# Mutating a minibinder against a mitochondrial import inner membrane translocase subunit

The target was a mitochondrial import inner membrane translocase subunit from Agaricomycetes incertae sedis.

Target sequence: MDKFDEGTKKELGDFLEQEQAKARLQSSVHQYTDMCWTKCITGSVSTRFSRGEESCLVNCVDRFLDASLFIVNKLQSQRDASQ

Starting binder: MSVEEIFEMVEKYVKKLERVMKRLGVPPEIAEAIMEQIEELMKEYKAAKSERGALTALLLVDIMARGKIKYFRKKAKENGIEDEEEEEEEEEEN

Folding the sequences together gives this model.
Amino acid sequence: MDKFDEGTKKELGDFLEQEQAKARLQSSVHQYTDMCWTKCITGSVSTRFSRGEESCLVNCVDRFLDASLFIVNKLQSQRDASQ
Amino acid sequence: MSVEEIFEMVEKYVKKLERVMKRLGVPPEIAEAIMEQIEELMKEYKAAKSERGALTALLLVDIMARGKIKYFRKKAKENGIEDEEEEEEEEEEN
Repeated sequence: MDKFDEGTKKELGDFLEQEQAKARLQSSVHQYTDMCWTKCITGSVSTRFSRGEESCLVNCVDRFLDASLFIVNKLQSQRDASQ
Repeated sequence: MSVEEIFEMVEKYVKKLERVMKRLGVPPEIAEAIMEQIEELMKEYKAAKSERGALTALLLVDIMARGKIKYFRKKAKENGIEDEEEEEEEEEEN
């Protein structure tokens, strides 16, 4: 009788996947946020972002998220094919 | 990742920014205004309870935190504080 059933093995695999996703997100965040900052913040920095600056940053972040989600979906399709 | 896990990362970034602002000597009034802006933003995205909203908040907080740090370090350098903080930070290993 095995102490670890199929449910436990699946939970461990899911945990590893989540940790890898966090690490990938963290490593990408600094690259993309530096690009967004350089593009959107061209004047002096104040205590608050202007509405134009905030809009630019939100758009830049949205484009990054769209690209990242597209890549993740592609990788999942390739993972299914390789197995 | 769950929404809660993403906001835990956001809170870590916010705490790091607060510590760094104190270390760089940012006036308390300015630091409080920055923290209030971030808290207002986080409340908005937390109410949405979506993974995309949580990721948006994470990226925006990272931009705000690192951008402010870079700005304040540049200001310190322009005011002739070039030997003090970088050397202590680099050489401080006991």

Nothing was measured at the bench, so every structure and binding effect below is a computed prediction.

## 1. Binder position 62

For this binder, glutamate in place of Asp62 was predicted to hinder binding. The mutation lengthened an acidic side chain on helix 3. Neither version could be placed reliably on the target, so there were no contacts to explain the drop. The starting design remained the reference, meaning the best design so far.

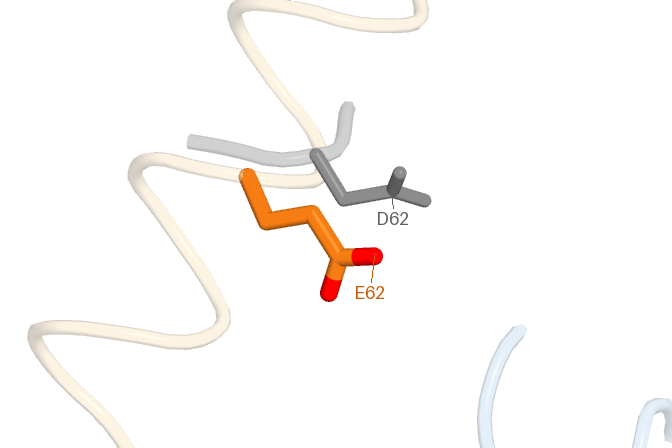
Glutamate in place of Asp62, with the old binder laid onto the new pose and no target residue near enough to draw; close-ups show old side chains gray, new ones orange and target residues blue. Only one of the repeated predictions is pictured each time, with dashes for its possible hydrogen bonds; some don't hold up in repeat predictions, and the text doesn't count them.

## 2. Binder position 68

One would expect the variant with methionine in place of Lys68 to bind more tightly than the reference. The binder now had a credible pose, with Met68 on helix 3 resting against the target's Trp37, Val45 and Phe49. That greasy patch probably suited an uncharged side chain better than lysine. This variant became the reference.

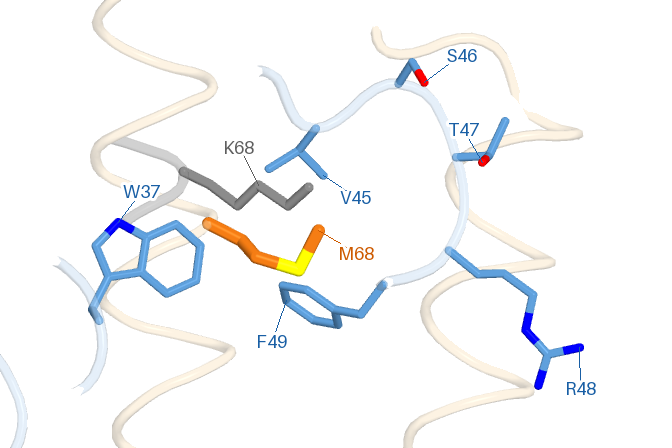
Methionine in place of Lys68, with target Trp37 and Val45 through Phe49.

## 3. Binder positions 41 and 67

Consider glutamate in place of Leu41 together with proline in place of Gly67, which greatly worsened predicted binding. Leu41 on helix 2 had grazed target Glu54, and Gly67 on helix 3 had grazed target Trp37. The variant had no dependable pose. Either repulsion between glutamates or a proline disrupting the helix could have been responsible.

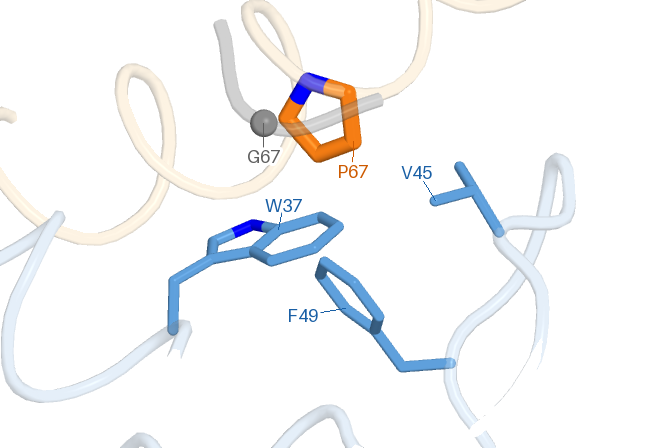
Proline in place of Gly67, with target Trp37, Val45 and Phe49.

## 4. Binder positions 33 and 59

Leucine in place of Ala33, with serine in place of Leu59, was predicted to hinder binding severely. Ala33 on helix 2 had only brushed target Arg48, whereas Leu59 on helix 3 had nestled against target Val61, Phe64 and Leu65. The pose became uncertain. A small polar serine would cover that patch poorly, though crowding at position 33 may also have mattered.

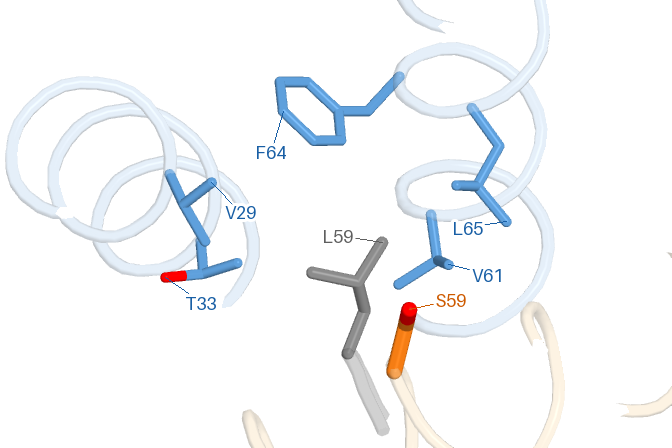
Serine in place of Leu59, laid onto the earlier pose, with target Val29, Thr33, Val61, Phe64 and Leu65.

## 5. Binder position 64

One would expect the variant with glutamate in place of Met64 to bind far more weakly than the reference. The methionine, on helix 3, had lain against target Phe49 and Leu57, and without it no convincing pose emerged. Burying a charge against those nonpolar side chains was the likely cost.

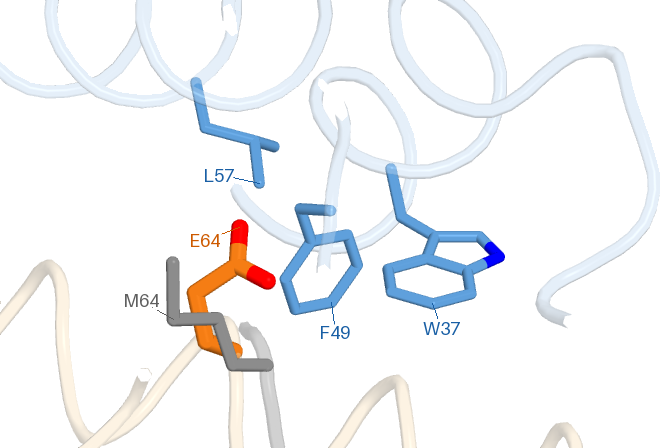
Glutamate in place of Met64, laid onto the earlier pose, with target Trp37, Phe49 and Leu57.

## 6. Binder position 37

Consider histidine in place of Gln37, which greatly improved predicted binding. Both residues, on helix 2, packed against target Arg48 and Phe49 and hydrogen-bonded to the Phe49 backbone, so their own contacts did not explain the gain.

The surrounding fit shifted, however. Binder Ile34 reached target Thr47, binder Leu41 reached target Phe49, and binder Thr56 hydrogen-bonded to target Asp62. Meanwhile, the binder's Met68 and Tyr71 left the target's Trp37 and Ser44, respectively. His37 joined Met68 in the new reference.

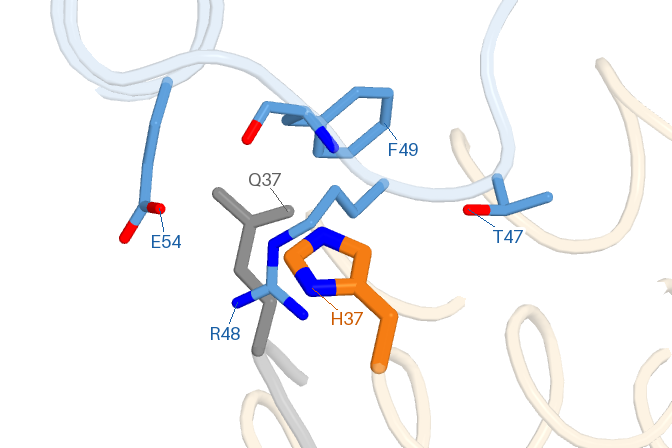
Histidine in place of Gln37, with target Thr47, Arg48, Phe49 and Glu54.

## 7. Binder position 63

For this binder, methionine in place of Ile63 was binding-neutral in the model. This helix 3 position kept its packing against target Thr33 and Leu57 but lost target Trp37, while binder helix 1 gained contacts with target Leu25 and Gln26. Another nonpolar side chain apparently served about as well, and the reference kept isoleucine.

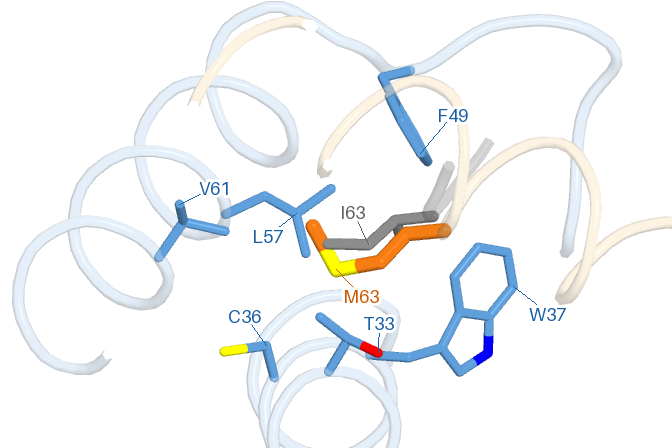
Methionine in place of Ile63, with target Thr33, Cys36, Trp37, Phe49, Leu57 and Val61.

## 8. Binder positions 63 and 66

One would expect the variant with glutamine in place of Ile63 and serine in place of Arg66 to bind far more weakly. On helix 3, Ile63 had covered target Thr33, Trp37 and Leu57. Arg66 had leaned on target His30, hydrogen-bonded to Thr33 and formed a salt bridge with Asp34. No reliable pose survived, and the loss of nonpolar packing could not be separated from the loss of arginine's polar links.

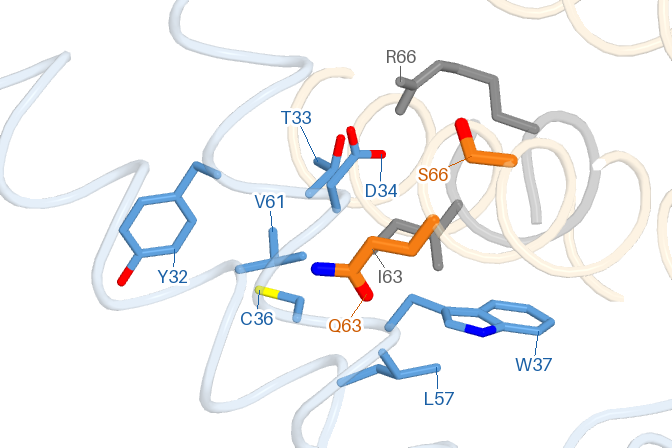
Glutamine in place of Ile63 and serine in place of Arg66, laid onto the earlier pose, with target residues including Thr33, Asp34, Trp37 and Leu57.

## 9. Binder position 70

Consider leucine in place of Lys70, which left predicted binding about the same. The lysine on helix 3 had formed a salt bridge with target Asp34, while leucine found no lasting partner. The bridge seemed dispensable, perhaps because binder Arg66 already paired with that aspartate. The reference was unchanged.

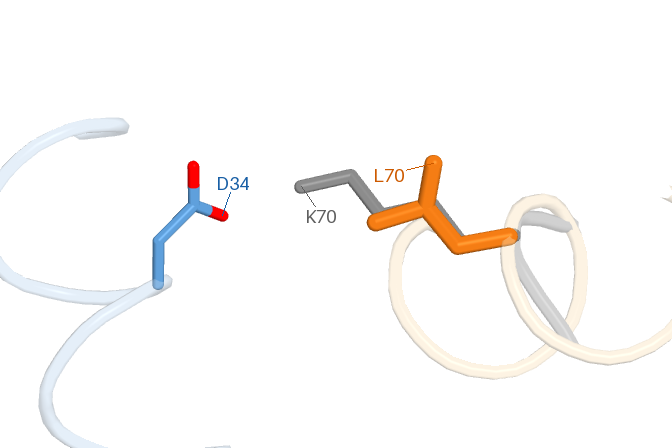
Leucine in place of Lys70, with target Asp34.

## 10. Binder position 34

Glutamine in place of Ile34 was predicted to be binding-neutral. This helix 2 position traded packing on target Thr47 for a hydrogen bond to the backbone of target Ser46. Binder Ile30 also reached Ser46, but binder His37 lost its hold on target Phe49, and binder Glu40 its salt bridge with target Arg48. Gains and losses may have cancelled, and Ile34 stayed.

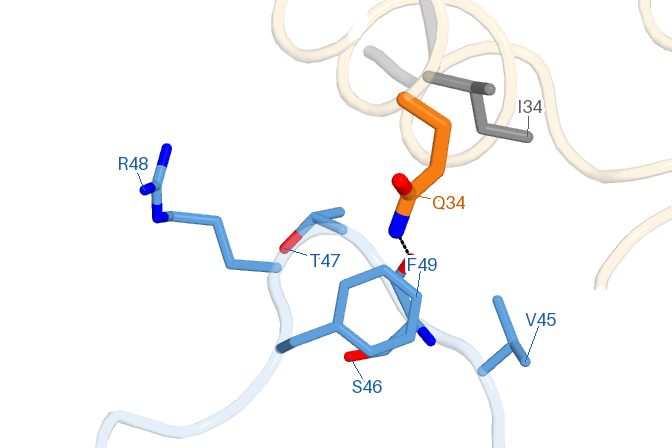
Glutamine in place of Ile34, with target Val45 through Phe49.

## 11. Binder position 1

One would expect the variant with glutamine in place of Met1 to bind about as tightly as the reference. The terminal methionine had touched target Leu25 and Phe64, whereas glutamine made no persistent contact. Binder Glu5 and Met9 picked up target Leu25 and Val29, respectively, possibly compensating. The mutation was not kept.

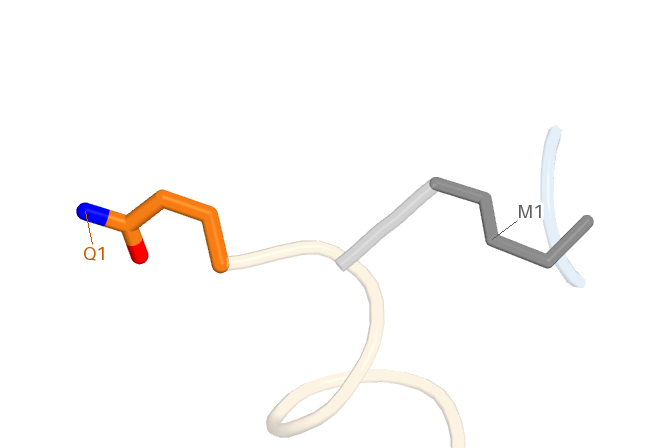
Glutamine in place of Met1, with the old binder laid onto the new pose and no target residue near enough to draw.

## 12. Binder position 52

Consider aspartate in place of Arg52, which sharply worsened predicted binding. From helix 3, the arginine had formed salt bridges with target Asp62 and Asp66, hydrogen-bonded to that Asp62's backbone and lain against target Leu65. The variant could not be placed with confidence. A short, negative side chain would lose that reach and probably repel the acidic patch.

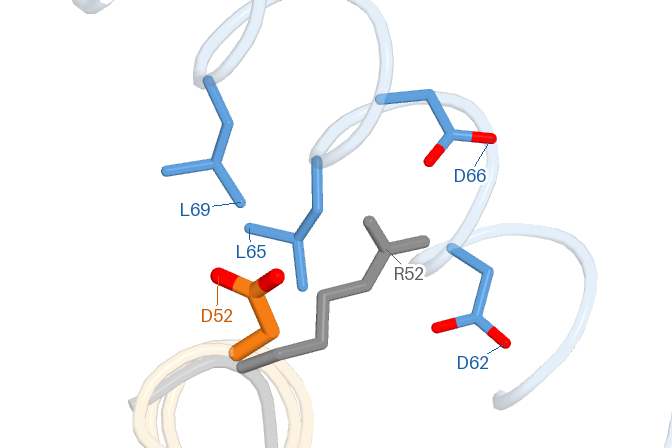
Aspartate in place of Arg52, laid onto the earlier pose, with target Asp62, Leu65, Asp66 and Leu69.

## 13. Binder positions 62 and 64

For this binder, isoleucine in place of Asp62 together with phenylalanine in place of Met64 was predicted to help binding. On helix 3, position 62 exchanged a hydrogen bond to target Thr33 for packing against target Val29. Position 64, previously touching only target Phe49, now spread across Thr47, Arg48 and Phe49. Binder Tyr13 also gained a hydrogen bond to target His30, while binder Thr56 lost its bond to target Asp62.

Broader nonpolar coverage plausibly helped, but neither mutation was tested alone. Both entered the reference.

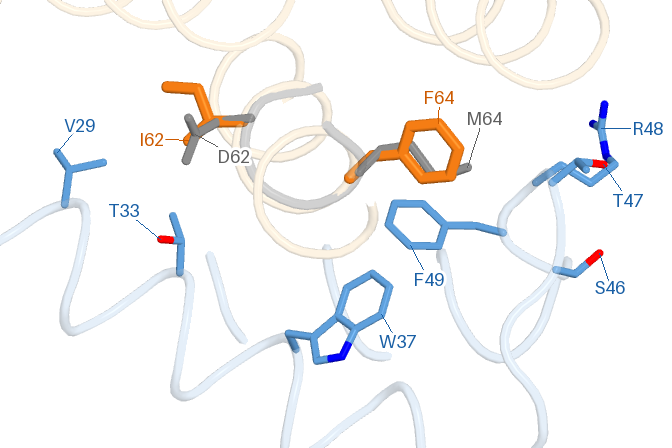
Phenylalanine in place of Met64 and isoleucine in place of Asp62, with target residues including Val29, Thr33, Thr47, Arg48 and Phe49.

## 14. Binder positions 34 and 37

One would expect the variant with threonine in place of Ile34 and aspartate in place of His37 to bind more weakly. On helix 2, Thr34 only skimmed target Thr47. Asp37 touched target Thr47 and Arg48 but lost histidine's packing and backbone hydrogen bond with target Phe49. The binder's Glu40 and Phe64 also lost target Arg48. A looser grip on this loop may explain the decline, though neither mutation could be singled out.

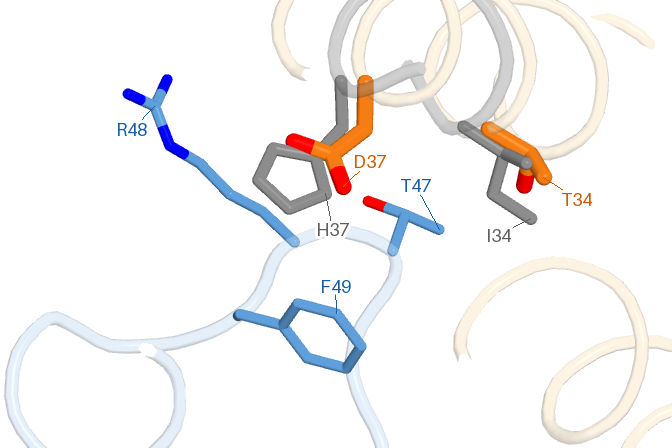
Aspartate in place of His37 and threonine in place of Ile34, with target Thr47, Arg48 and Phe49.

## 15. Binder position 34

Consider valine in place of Ile34, which left predicted binding essentially alone. Valine is also branched and nonpolar, and it preserved the packing against target Thr47. Isoleucine's extra carbon apparently added little, and the reference stood.

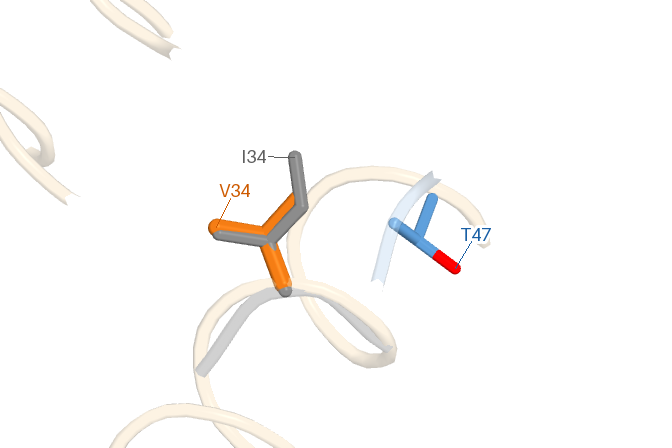
Valine in place of Ile34, with target Thr47.

## 16. Binder positions 13 and 37

Glutamine in place of Tyr13, with asparagine in place of His37, was binding-neutral in the model. Tyr13 on helix 1 had packed against and hydrogen-bonded to target His30, which glutamine hardly reached, although binder Arg66 gained a hydrogen bond there. Asn37 touched target Thr47 and Arg48, and its backbone partner was Thr47 instead of Phe49. Those replacement bonds may have offset the losses. Neither mutation was kept.

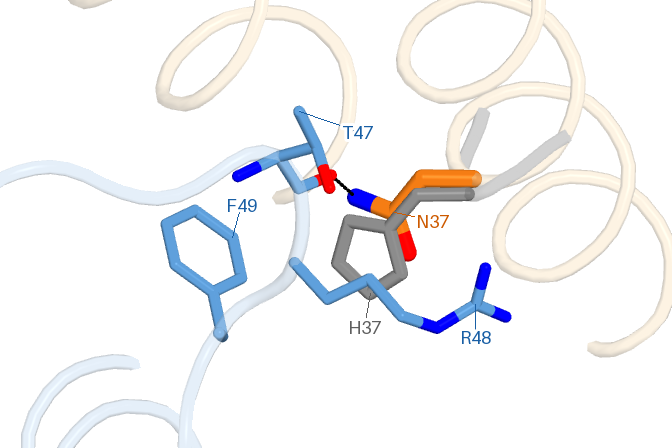
Asparagine in place of His37, with target Thr47, Arg48 and Phe49.

## 17. Binder positions 13 and 34

One would expect the variant with glutamine in place of Tyr13 and valine in place of Ile34 to bind about as tightly as the reference. Gln13 again only brushed target His30, and Val34 held on to target Thr47. Binder Arg66 moved its hydrogen bond from target Thr33 to His30, while binder Ile62 packed against Thr33. These looked like even trades, and the reference stayed.

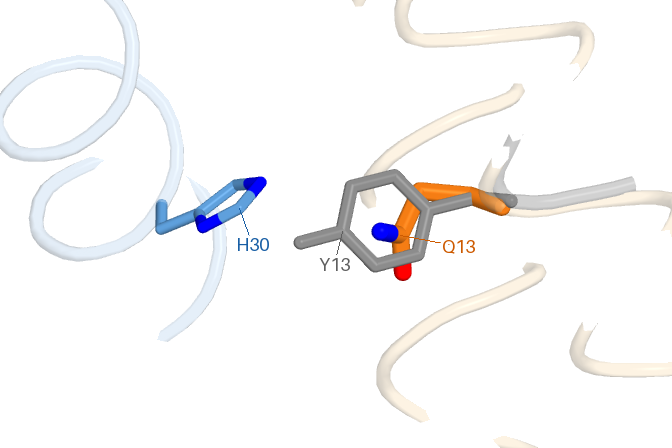
Glutamine in place of Tyr13, with target His30.

## 18. Binder position 13

Consider glutamine in place of Tyr13 on its own, which left predicted binding much the same. The hydrogen bond and most of the packing with target His30 disappeared. At target Thr33, binder Ile62 gained contact and binder Arg66 lost its hydrogen bond. The tyrosine therefore appeared nonessential, though it stayed in the reference.

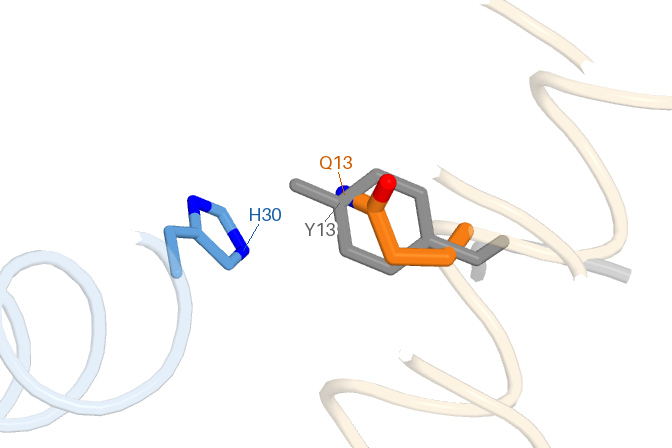
Glutamine in place of Tyr13 as a single mutation, with target His30.

## The resulting design

The best design was variant 13, carrying His37, Ile62, Phe64 and Met68. It had a confidently modelled interface and was predicted to bind far better than the starting design.

Final binder: MSVEEIFEMVEKYVKKLERVMKRLGVPPEIAEAIMEHIEELMKEYKAAKSERGALTALLLVIIFARGMIKYFRKKAKENGIEDEEEEEEEEEEN

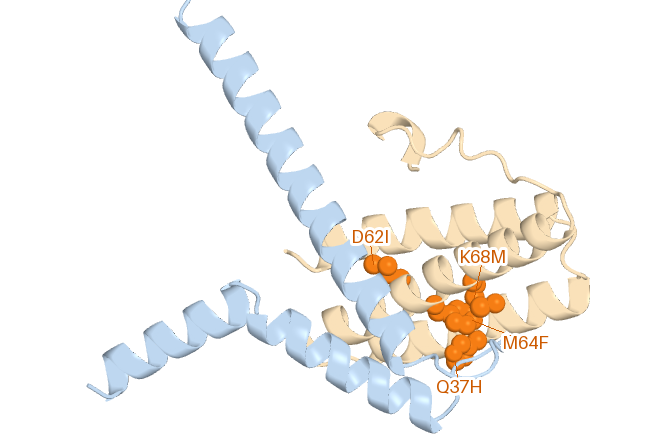
The whole final complex, with the target pale blue, the binder pale orange and side chains that differ from the start as orange spheres.

## What the predictions favored against this target

The predictions favored a largely nonpolar face on binder helix 3. Leu59 and Leu60 covered the target helix around Val61, and isoleucine or methionine at 63 met target Thr33 and Leu57. Methionine at 68 beat lysine and ended up against target Val45. Ile62 and Phe64, favored as a pair, reached target Val29 and the loop from Thr47 to Phe49.

From helix 2, that loop was best served by histidine at binder position 37, with Leu41 and Glu40 alongside. Asparagine at 37 was tolerated in a double mutant. Positive side chains suited the target's acidic spots: binder Arg52 at target Asp62 and Asp66, and binder Arg66 at target Asp34, although Arg66 was never changed alone. Binder positions 1, 13, 34 and 70 accepted substitutions with little predicted effect.

The clearest things to avoid were acidic residues at binder positions 52 and 64, and glutamate at 62 also fared worse than aspartate. Polar replacements at 59 and 63, serine at 66, leucine at 33, glutamate at 41, proline at 67, threonine at 34 and aspartate at 37 were disfavored only in pairs, so their individual costs remained uncertain.